# Reading side-chain substitutions in a minibinder against isochorismatase hydrolase

The surface covered by this binder is a patch of helix and neighboring loops on an isochorismatase hydrolase from Alphaproteobacteria. It mixes glutamates with nonpolar side chains and exposed backbone, and the 92-residue minibinder lays its first two helices across it.

Target sequence: MQFSAIPQHIVDRVVDRRGALHIHQNIDPTKTALVVIDLQNCFMVEELAFAYSCGAIKLVPIVNRVADEVRRAGGKVFWIRNTISEDMRENWSNWFAMNGYDPERAARREVNMIVGSPGHQIHSDLVIAPQDEIVDKHRFSAFIQGSSDIDDRLRAQGIDTLIFAGIATNVCCESSARDAMMLNYKVIVVTDATAAATEEEQLASLSIIYSNFGDVMEADMVVACLRNGAERLSAGNAEVHAAPNG

Starting binder sequence: SKAKREFRKIFIKLANKAFEFTKKNPEYKKKFKLLNKLAVKFYAHASDEQLKEMKAGLIANQDKNPKDLLSWMVDAFGHFVEHGTLDGFDLG

The predicted pose of the binder on its target:
């Protein structure tokens, strides 16, 4: 989805409130992480699908490009896996009540989303570098209490800016982006590196994120912001080189 | 349950072997899809005793090459789905 799909009246309202179309363009790449949500076989590989998303495979080349640019600029890449654990039946029982009545659907979830299963693996066409981190989450949001240790990992590395990609835009991506903003991260959601089940849900999610939780950008703009940030850091380093004097 | 947890450990190990085989041998992807469907049906409906029985069968067959292992698992889970029991199937 392109940025231009956001209704003009929402864009106008945001610009009126904050004085600019975008707020997080001045990226310091060394304080920035790409957070890739749930691009796993159980959503992307038909023979393993718990909830097959045929649109998710189209994100792969875009995510690979953004991840490569983040690494080259000195940032970090985090791969998030939606993960079922035994204790969730007790400490997240309301989600199971909403989703767990059909025993075959419940079994599909346990067989295909549990740690080590083929469905739990990140899709093999995604390029994971050795320096990247893999984080398992146990809620929709990666940041909510009981979900993961990502906040501690990000803080330990001095990261204050998060770029979100992956699926589903309006569920795991949105809940993570909203929580991250409330934890005082700068938040950018990549409009063409996220996908929801429908265009309506994608647009609704991007609109609320843009309105109140951070910025939204196409991948091309994200890459440009990363490159500009890297150039600023290189220009700063070049300034400390003393020219030989004579 | 404990029976489900112990079944999952061996099944996940063997499912990964079969899945890696199908990445290298795409003509077996349809059979792997069938395996996954049948294993889900077994897992959803099997008693604790049937889970323990299938676990033992999986362990007994775990050293088969990936092609034969995939076929054996389809036959084993398929037997349960067809008959509602493991009776009459040689688990090894």
């Amino acid at each position: 989805m392109q940025f231009s799909a956001i209704p003009q009246h929402i864009v106008d309202r945001v610009v009126d409130r904050r004085g600019a179309l975008h707020i997080h363009q001045n990226i310091d790449p060394t304080k920035t992480a790409l957070v890739v949500i749930d691009l796993q076989n159980c959503f992307m590989v038909e023979e393993l699908a718990f909830a097959y998303s045929c649109g998710a495979i189209k994100l792969v080349p875009i995510v690979n490009r953004v991840a490569d640019e983040v690494r080259r600029a000195g940032g970090k890449v985090f791969w998030i896996r939606n993960t079922i654990s035994e204790d969730m039946r007790e400490n997240w029982s309301n989600w199971f009540a909403m989703n767990g009545y059909d025993p075959e659907r419940a079994a599909r979830r346990e067989v295909n989303m549990i740690v080590g299963s083929p469905g739990h693996q990140i899709h093999s066409d995604l390029v994971i570098a050795p320096q990247d981190e893999i984080v398992d989450k146990h809620r929709f949001s990666a940041f909510i209490q009981g979900s993961s240790d990502i906040d501690d990992r990000l803080r330990a590395q001095g990261i204050d800016t998060l770029i979100f990609a992956g699926i589903a835009t309006n569920v795991c991506c949105e809940s993570s982006a909203r929580d991250a903003m409330m934890l005082n991260y700068k938040v950018i959601v990549v409009t063409d590196a996220t996908a929801a089940a429908t265009e309506e849900e994608q647009l609704a999610s991007l609109s609320i994120i843009y309105s109140n939780f951070g910025d939204v950008m196409e991948a091309d703009m994200v890459v440009a912001c990363l490159r500009n940030g890297a150039e600023r850091l290189s220009a700063g380093n070049a300034e400390v080189h003393a020219a030989p004097n004579g | 349950s404990k029976a489900k947890r112990e079944f999952r450990k061996i099944f996940i190990k063997l499912a990964n072997k079969a899945f890696e085989f199908t990445k290298k041998n795409p003509e077996y992807k349809k059979k792997f899809k069938l395996l996954n469907k049948l294993a889900v049906k077994f897992y959803a409906h099997a008693s604790d005793e049937q889970l323990k029985e299938m676990k033992a069968g999986l362990i007994a067959n775990q050293d088969k090459n990936p092609k034969d292992l995939l076929s054996w698992m389809v036959d084993a889970f398929g037997h349960f789905v067809e008959h509602g029991t493991l009776d009459g199937f040689d688990l090894g």

All structures and effects described here are computed predictions of the interface, not measurements. Each variant is made from the best design so far, called the parent, and compared with it.

## 1. R8V, K29S, N36R and Y43L

In the starting binder, R8 forms salt bridges with target E86 and E110, K29 grazes E47, and N36 hydrogen-bonds to N112. Binder Y43 rests against target A107, E110 and V111 and hydrogen-bonds to E110.

The variant is predicted to bind much more weakly. Binder R36 keeps the bond to N112 and adds one to the target's V111 backbone, but V8 loses the salt bridges and L43 reaches only A107. Those losses probably dominate, although the substitutions cannot be judged separately.

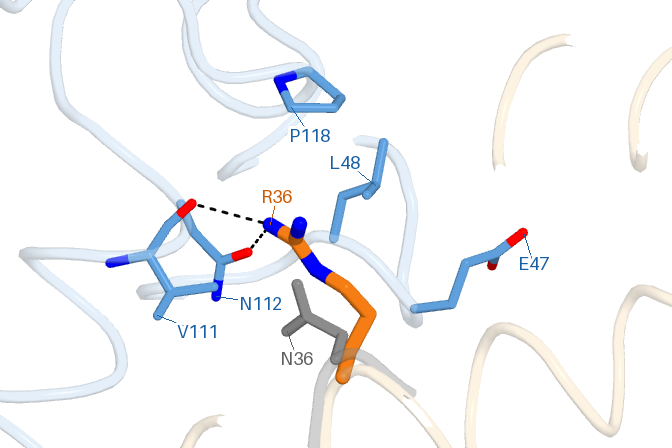
Binder N36R beside target V111 and N112, with the old side chain in gray, the new one in orange and target residues in blue. Only one of the repeated predictions is pictured each time, with dashes for its possible hydrogen bonds; a bond that most other predictions lack is treated as absent in the text.

## 2. R8K, F19H, N36L and Y43Q

Binder R8, N36 and Y43 change again, now with F19, which lies against target L48 and P118.

Predicted binding is much weaker. Binder K8 pairs with target E110 but not E86, and L36 trades the N112 hydrogen bond for contact with L48. Q43 still bonds to target E110 but covers less surface, while H19 keeps the old partners. Preserving a charge or a hydrogen bond may not be enough without the original reach and shape.

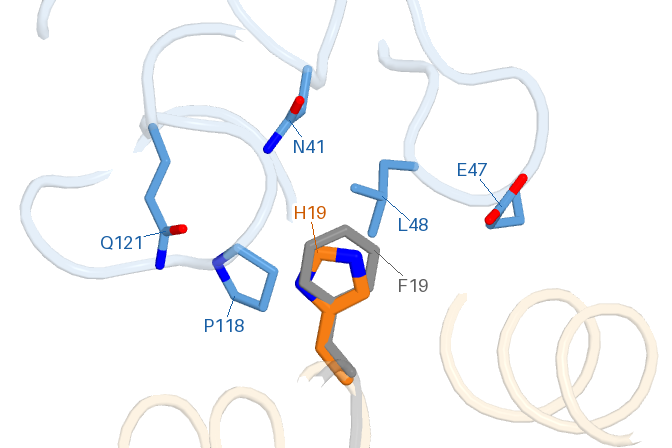
Binder F19H near target N41, L48 and P118.

## 3. K29S and A44W

Binder K29 only brushes target E47, while the small A44 sits against P103 and E104.

This pair is predicted to bind much more weakly. W44 touches the same residues, but target E104 loses its salt bridge to binder K41 and its hydrogen bond to H45. The bulky indole plausibly pushes this end of the second helix out of position.

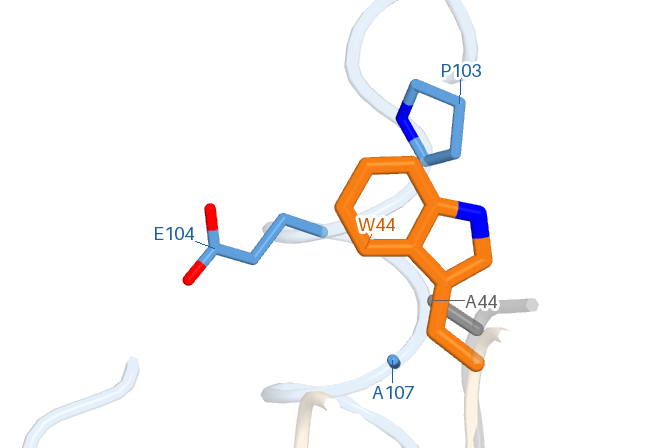
Binder A44W beside target P103, E104 and A107.

## 4. K23N

K23, on the binder's first helix, makes glancing contact with target Q121 and S124.

Predicted binding is essentially unchanged, and the parent stays. N23 has no lasting contact with the target, suggesting that this peripheral position contributes little.

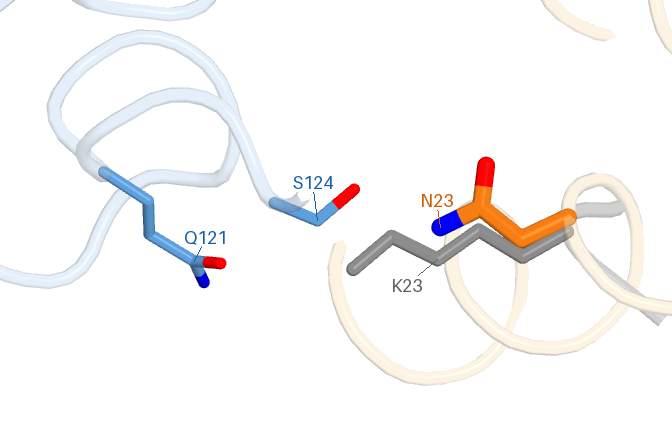
Binder K23N near target Q121 and S124.

## 5. K29R, N36D, V40I and S71K

Binder V40 nestles among target E104, A107, R108 and V111, a helical turn from the bond between binder N36 and target N112. K29 skims target E47, and S71, on the fourth helix, is outside the interface.

The variant is predicted to bind more weakly. D36 keeps the hydrogen bond and gains a salt bridge to target R108, and I40 retains valine's neighbors. However, binder A15 and H45 lose packing, perhaps because the larger isoleucine shifts the fit.

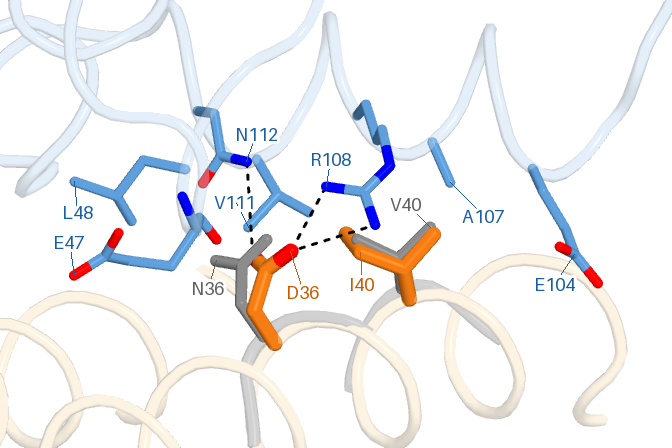
Binder V40I and N36D among target E104, A107, R108, V111 and N112.

## 6. R5H

Near the start of the first helix, binder R5 forms a salt bridge with target E86.

The substitution leaves predicted binding about the same and is not kept. H5 no longer engages the target, so this bridge appears dispensable, possibly because binder R8 also pairs with E86.

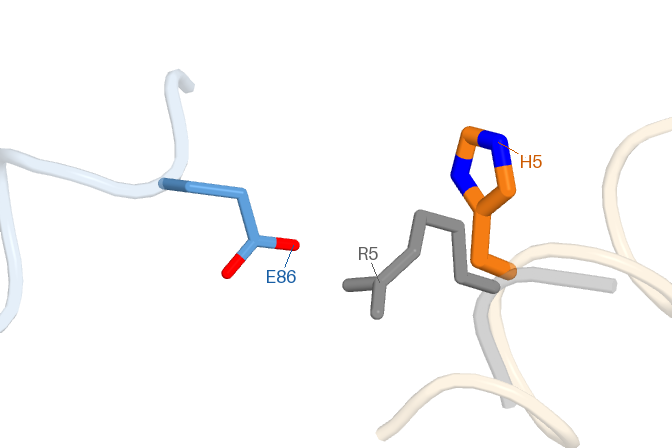
Binder R5H next to target E86.

## 7. I12A

I12, on the binder's first helix, presses against the target loop at G116 and S117.

This variant is predicted to bind more tightly and becomes the parent. A12 contacts target I114 and S117, and binder R8 gains packing against E110. Isoleucine branches at its beta carbon, close to the backbone, and removing that branch may let the helix settle more comfortably against the loop.

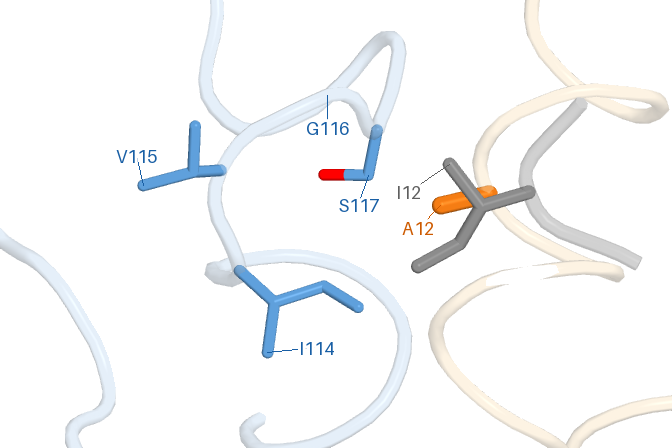
Binder I12A facing target I114, V115, G116 and S117.

## 8. F32L

On the second helix, binder F32 leans on target E47 and L48.

Predicted binding holds steady, so the parent retains F32. Leucine reaches the same residues, which suggests that a nonpolar side chain serves here without being aromatic.

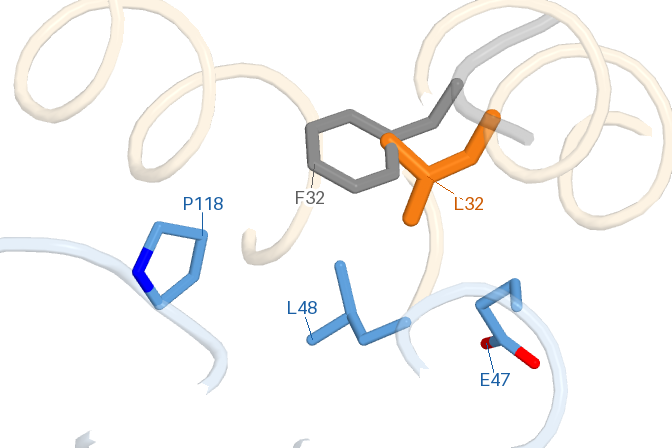
Binder F32L with target E47, L48 and P118.

## 9. K9E, A15V, K33N and Y43F

Binder K9 grazes target I114, A15 touches P118, and K33 forms a salt bridge with E46. The hydroxyl of binder Y43 bonds to target E110.

Together, these substitutions give a design predicted to bind much more weakly. V15 still meets P118 and F43 preserves the ring's contacts, but the hydroxyl bond and the E46 bridge disappear. Binder E9 also adds negative charge near an acidic surface. Any of these could contribute.

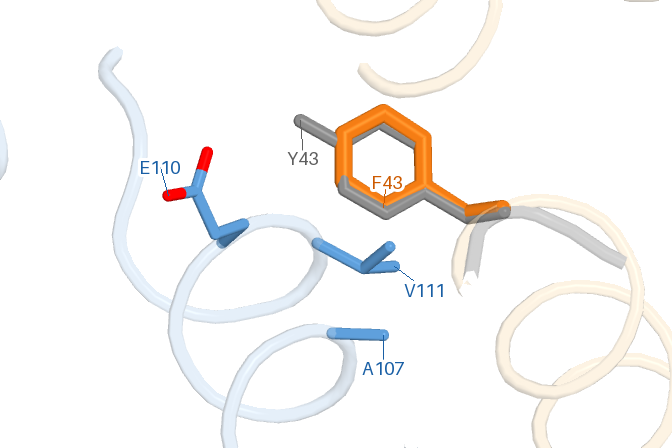
Binder Y43F against target A107, E110 and V111.

## 10. H45K

Binder H45, late in the second helix, hydrogen-bonds to target E104.

The variant is predicted to bind about as tightly as the parent and is set aside. Despite its complementary charge, K45 finds no stable partner, so the histidine's bond seems to matter little.

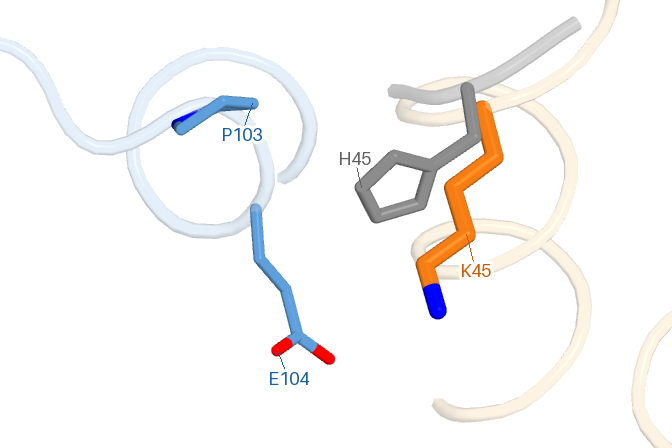
Binder H45K near target P103 and E104.

## 11. A15D and V40A

Binder A15 touches target P118, while V40 contacts the target helix at E104, A107, R108 and V111.

The pair is predicted to bind more tightly, and both substitutions join I12A in the new parent. D15 still meets P118, A40 packs only against R108, and binder K41 gains packing against E104. A smaller residue at 40 may let the helix reseat, but the contacts do not clearly explain the gain.

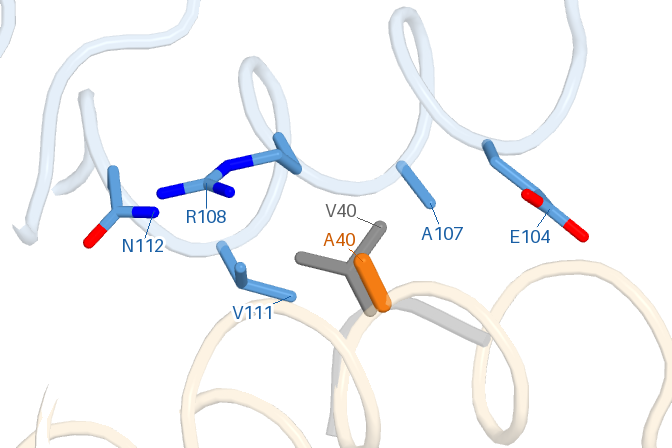
Binder V40A facing target E104, A107, R108 and V111.

## 12. A12I, N36M, H45K and T85D

In this parent, binder A12 rests on target S117, N36 lightly touches E47, L48 and N112, and H45 bonds to E104. T85 lies in a binder loop outside the interface.

The combination is predicted to bind much more weakly. I12 returns to target G116 and S117, M36 meets L48, and K45 loses the hydrogen bond. Binder R8 also loses its packing against E110, the reverse of variant 7, making isoleucine a plausible contributor.

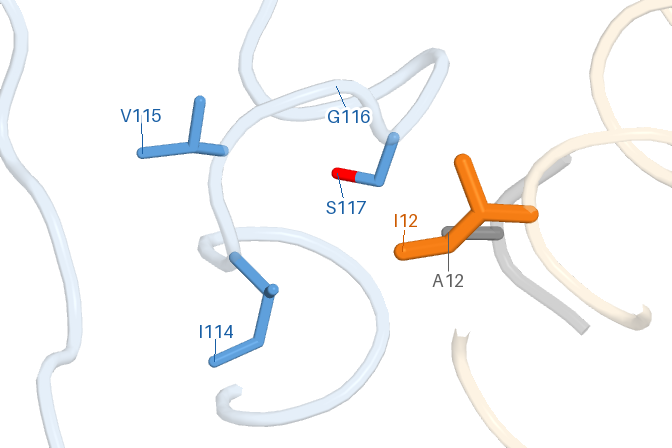
Binder A12I alongside target I114, V115, G116 and S117.

## 13. T22V, L34E, N36F and G57A

Of these binder residues, only N36 reaches the target, skimming E47, L48 and N112.

Predicted binding weakens. F36 spreads across target L48, R108, V111 and N112, but binder K41 loses its salt bridge to E104. The ring may gain local contact at the expense of the wider fit, or the other substitutions may disturb the binder's own fold.

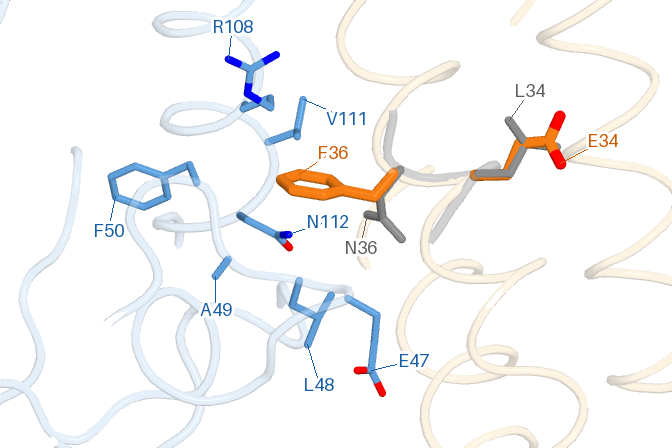
Binder N36F and L34E with target E47, L48, R108, V111 and N112.

## 14. H45R

Binder H45 still hydrogen-bonds to target E104 in the parent.

With arginine, predicted binding is much the same, and histidine stays. R45 only brushes E104, reinforcing the inference from H45K that this bond is optional.

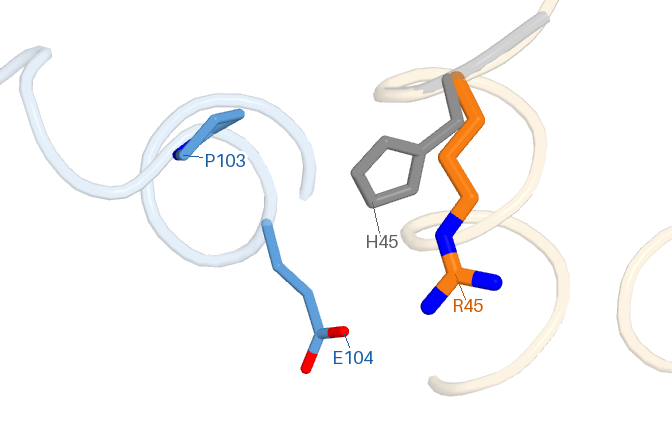
Binder H45R beside target P103 and E104.

## 15. A12F and F19Y

Binder A12 contacts target S117, and F19 sits among N41, L48 and P118.

There is no appreciable change in predicted binding, and neither substitution is kept. F12 extends across target V111, I114, G116 and S117, and binder N16 gains a bond to the G116 backbone. Meanwhile, Y19 loses contact with target N41, and binder K41 loses its bridge to E104. Gains and losses may cancel.

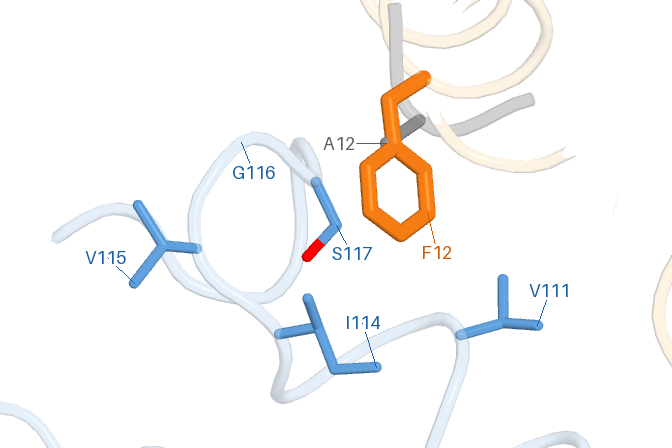
Binder A12F with target V111, I114, G116 and S117.

## 16. A12F, D15A, F32L and A40V

Binder A12 touches target S117, D15 meets P118, F32 lies against E47 and L48, and A40 contacts R108. The substitutions at 15 and 40 restore the starting residues.

This variant is predicted to bind more tightly and becomes the parent. F12 again spans target V111, I114, G116 and S117, V40 reaches A107, R108 and V111, and L32 stays against E47. Binder N16 and N36 regain hydrogen bonds to target G116 and N112, respectively.

Broader nonpolar contact probably helps, though no substitution is isolated. That both alanine and phenylalanine at 12 appear in improved variants suggests that isoleucine's drawback is its shape more than its size.

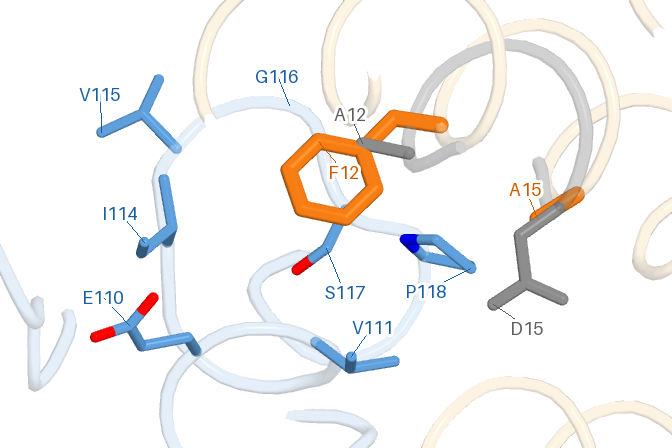
Binder A12F and D15A near target V111, I114, G116, S117 and P118.

## 17. N36D and A44V

Binder N36 hydrogen-bonds to target N112, and A44 fits against P103 and E104.

The pair is predicted to bind more weakly. D36 again adds a salt bridge to target R108 and V44 keeps alanine's partners, but binder Y43 loses packing against A107, as does H45 against E104. Crowding at 44 would fit the tryptophan result, while aspartate may be costly to strip of water near an acidic surface.

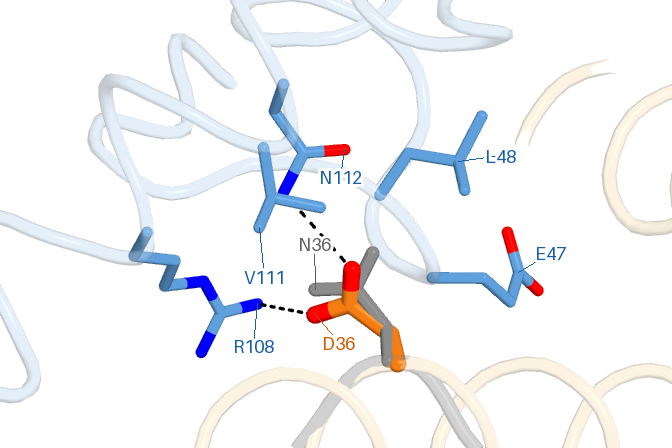
Binder N36D among target E47, L48, R108, V111 and N112.

## 18. R5Y and R8W

Both binder arginines form salt bridges with target E86, and R8 also pairs with E110 and touches I114.

The aromatic variant is predicted to bind more weakly. Y5 leaves the interface, and W8 lies against E110 without complementing its charge. Because losing the R5 bridge is tolerated in variant 6, R8W is the likelier cause.

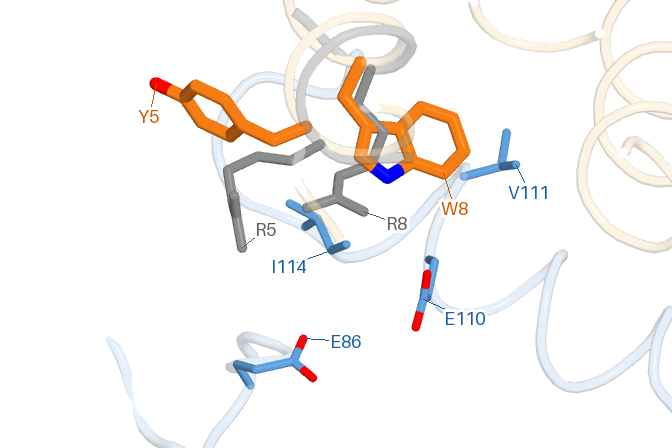
Binder R8W and R5Y with target E86, E110, V111 and I114.

## The resulting design

Variant 16 is the best overall and is predicted to bind much more tightly than the starting design. With positions 15 and 40 restored, its net substitutions are I12F and F32L.

Final binder sequence: SKAKREFRKIFFKLANKAFEFTKKNPEYKKKLKLLNKLAVKFYAHASDEQLKEMKAGLIANQDKNPKDLLSWMVDAFGHFVEHGTLDGFDLG

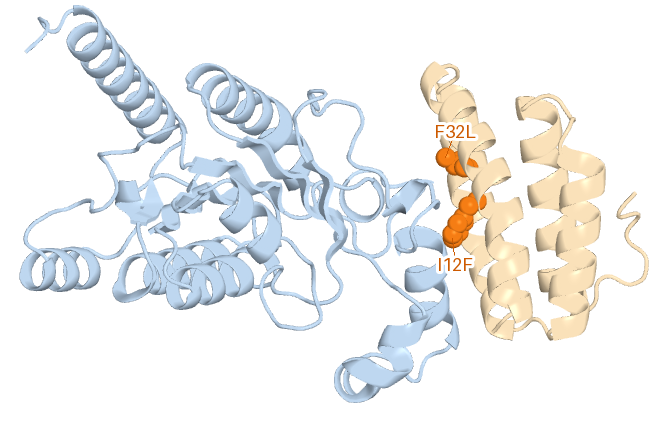
The whole final complex, with the target in pale blue, the binder in pale orange and side chains that differ from the start as orange spheres.

## What this target wants from a binder

On the binder's first helix, the predictions favor arginine at 8 to span target E86 and E110. At 12 they favor phenylalanine over target V111 and the adjacent loop, with alanine also preferred to isoleucine. Binder N16 supplies hydrogen bonds to target G116 and Q121, and F19 covers L48 and P118.

On the second helix, they favor K33 facing target E46, a neutral amide at 36 for N112, and tyrosine at 43, whose ring covers A107 and V111 while its hydroxyl bonds to E110. Small nonpolar residues suit the close approach to the target helix: valine or alanine at 40, and alanine at 44. Binder positions 5, 23, 32 and 45 tolerate the single substitutions tried.

The predictions argue against replacing binder R8, N36 or Y43, or enlarging A44, although that evidence comes from combined substitutions. They also disfavor adding a salt bridge or a larger side chain when it comes at the cost of the surrounding fit.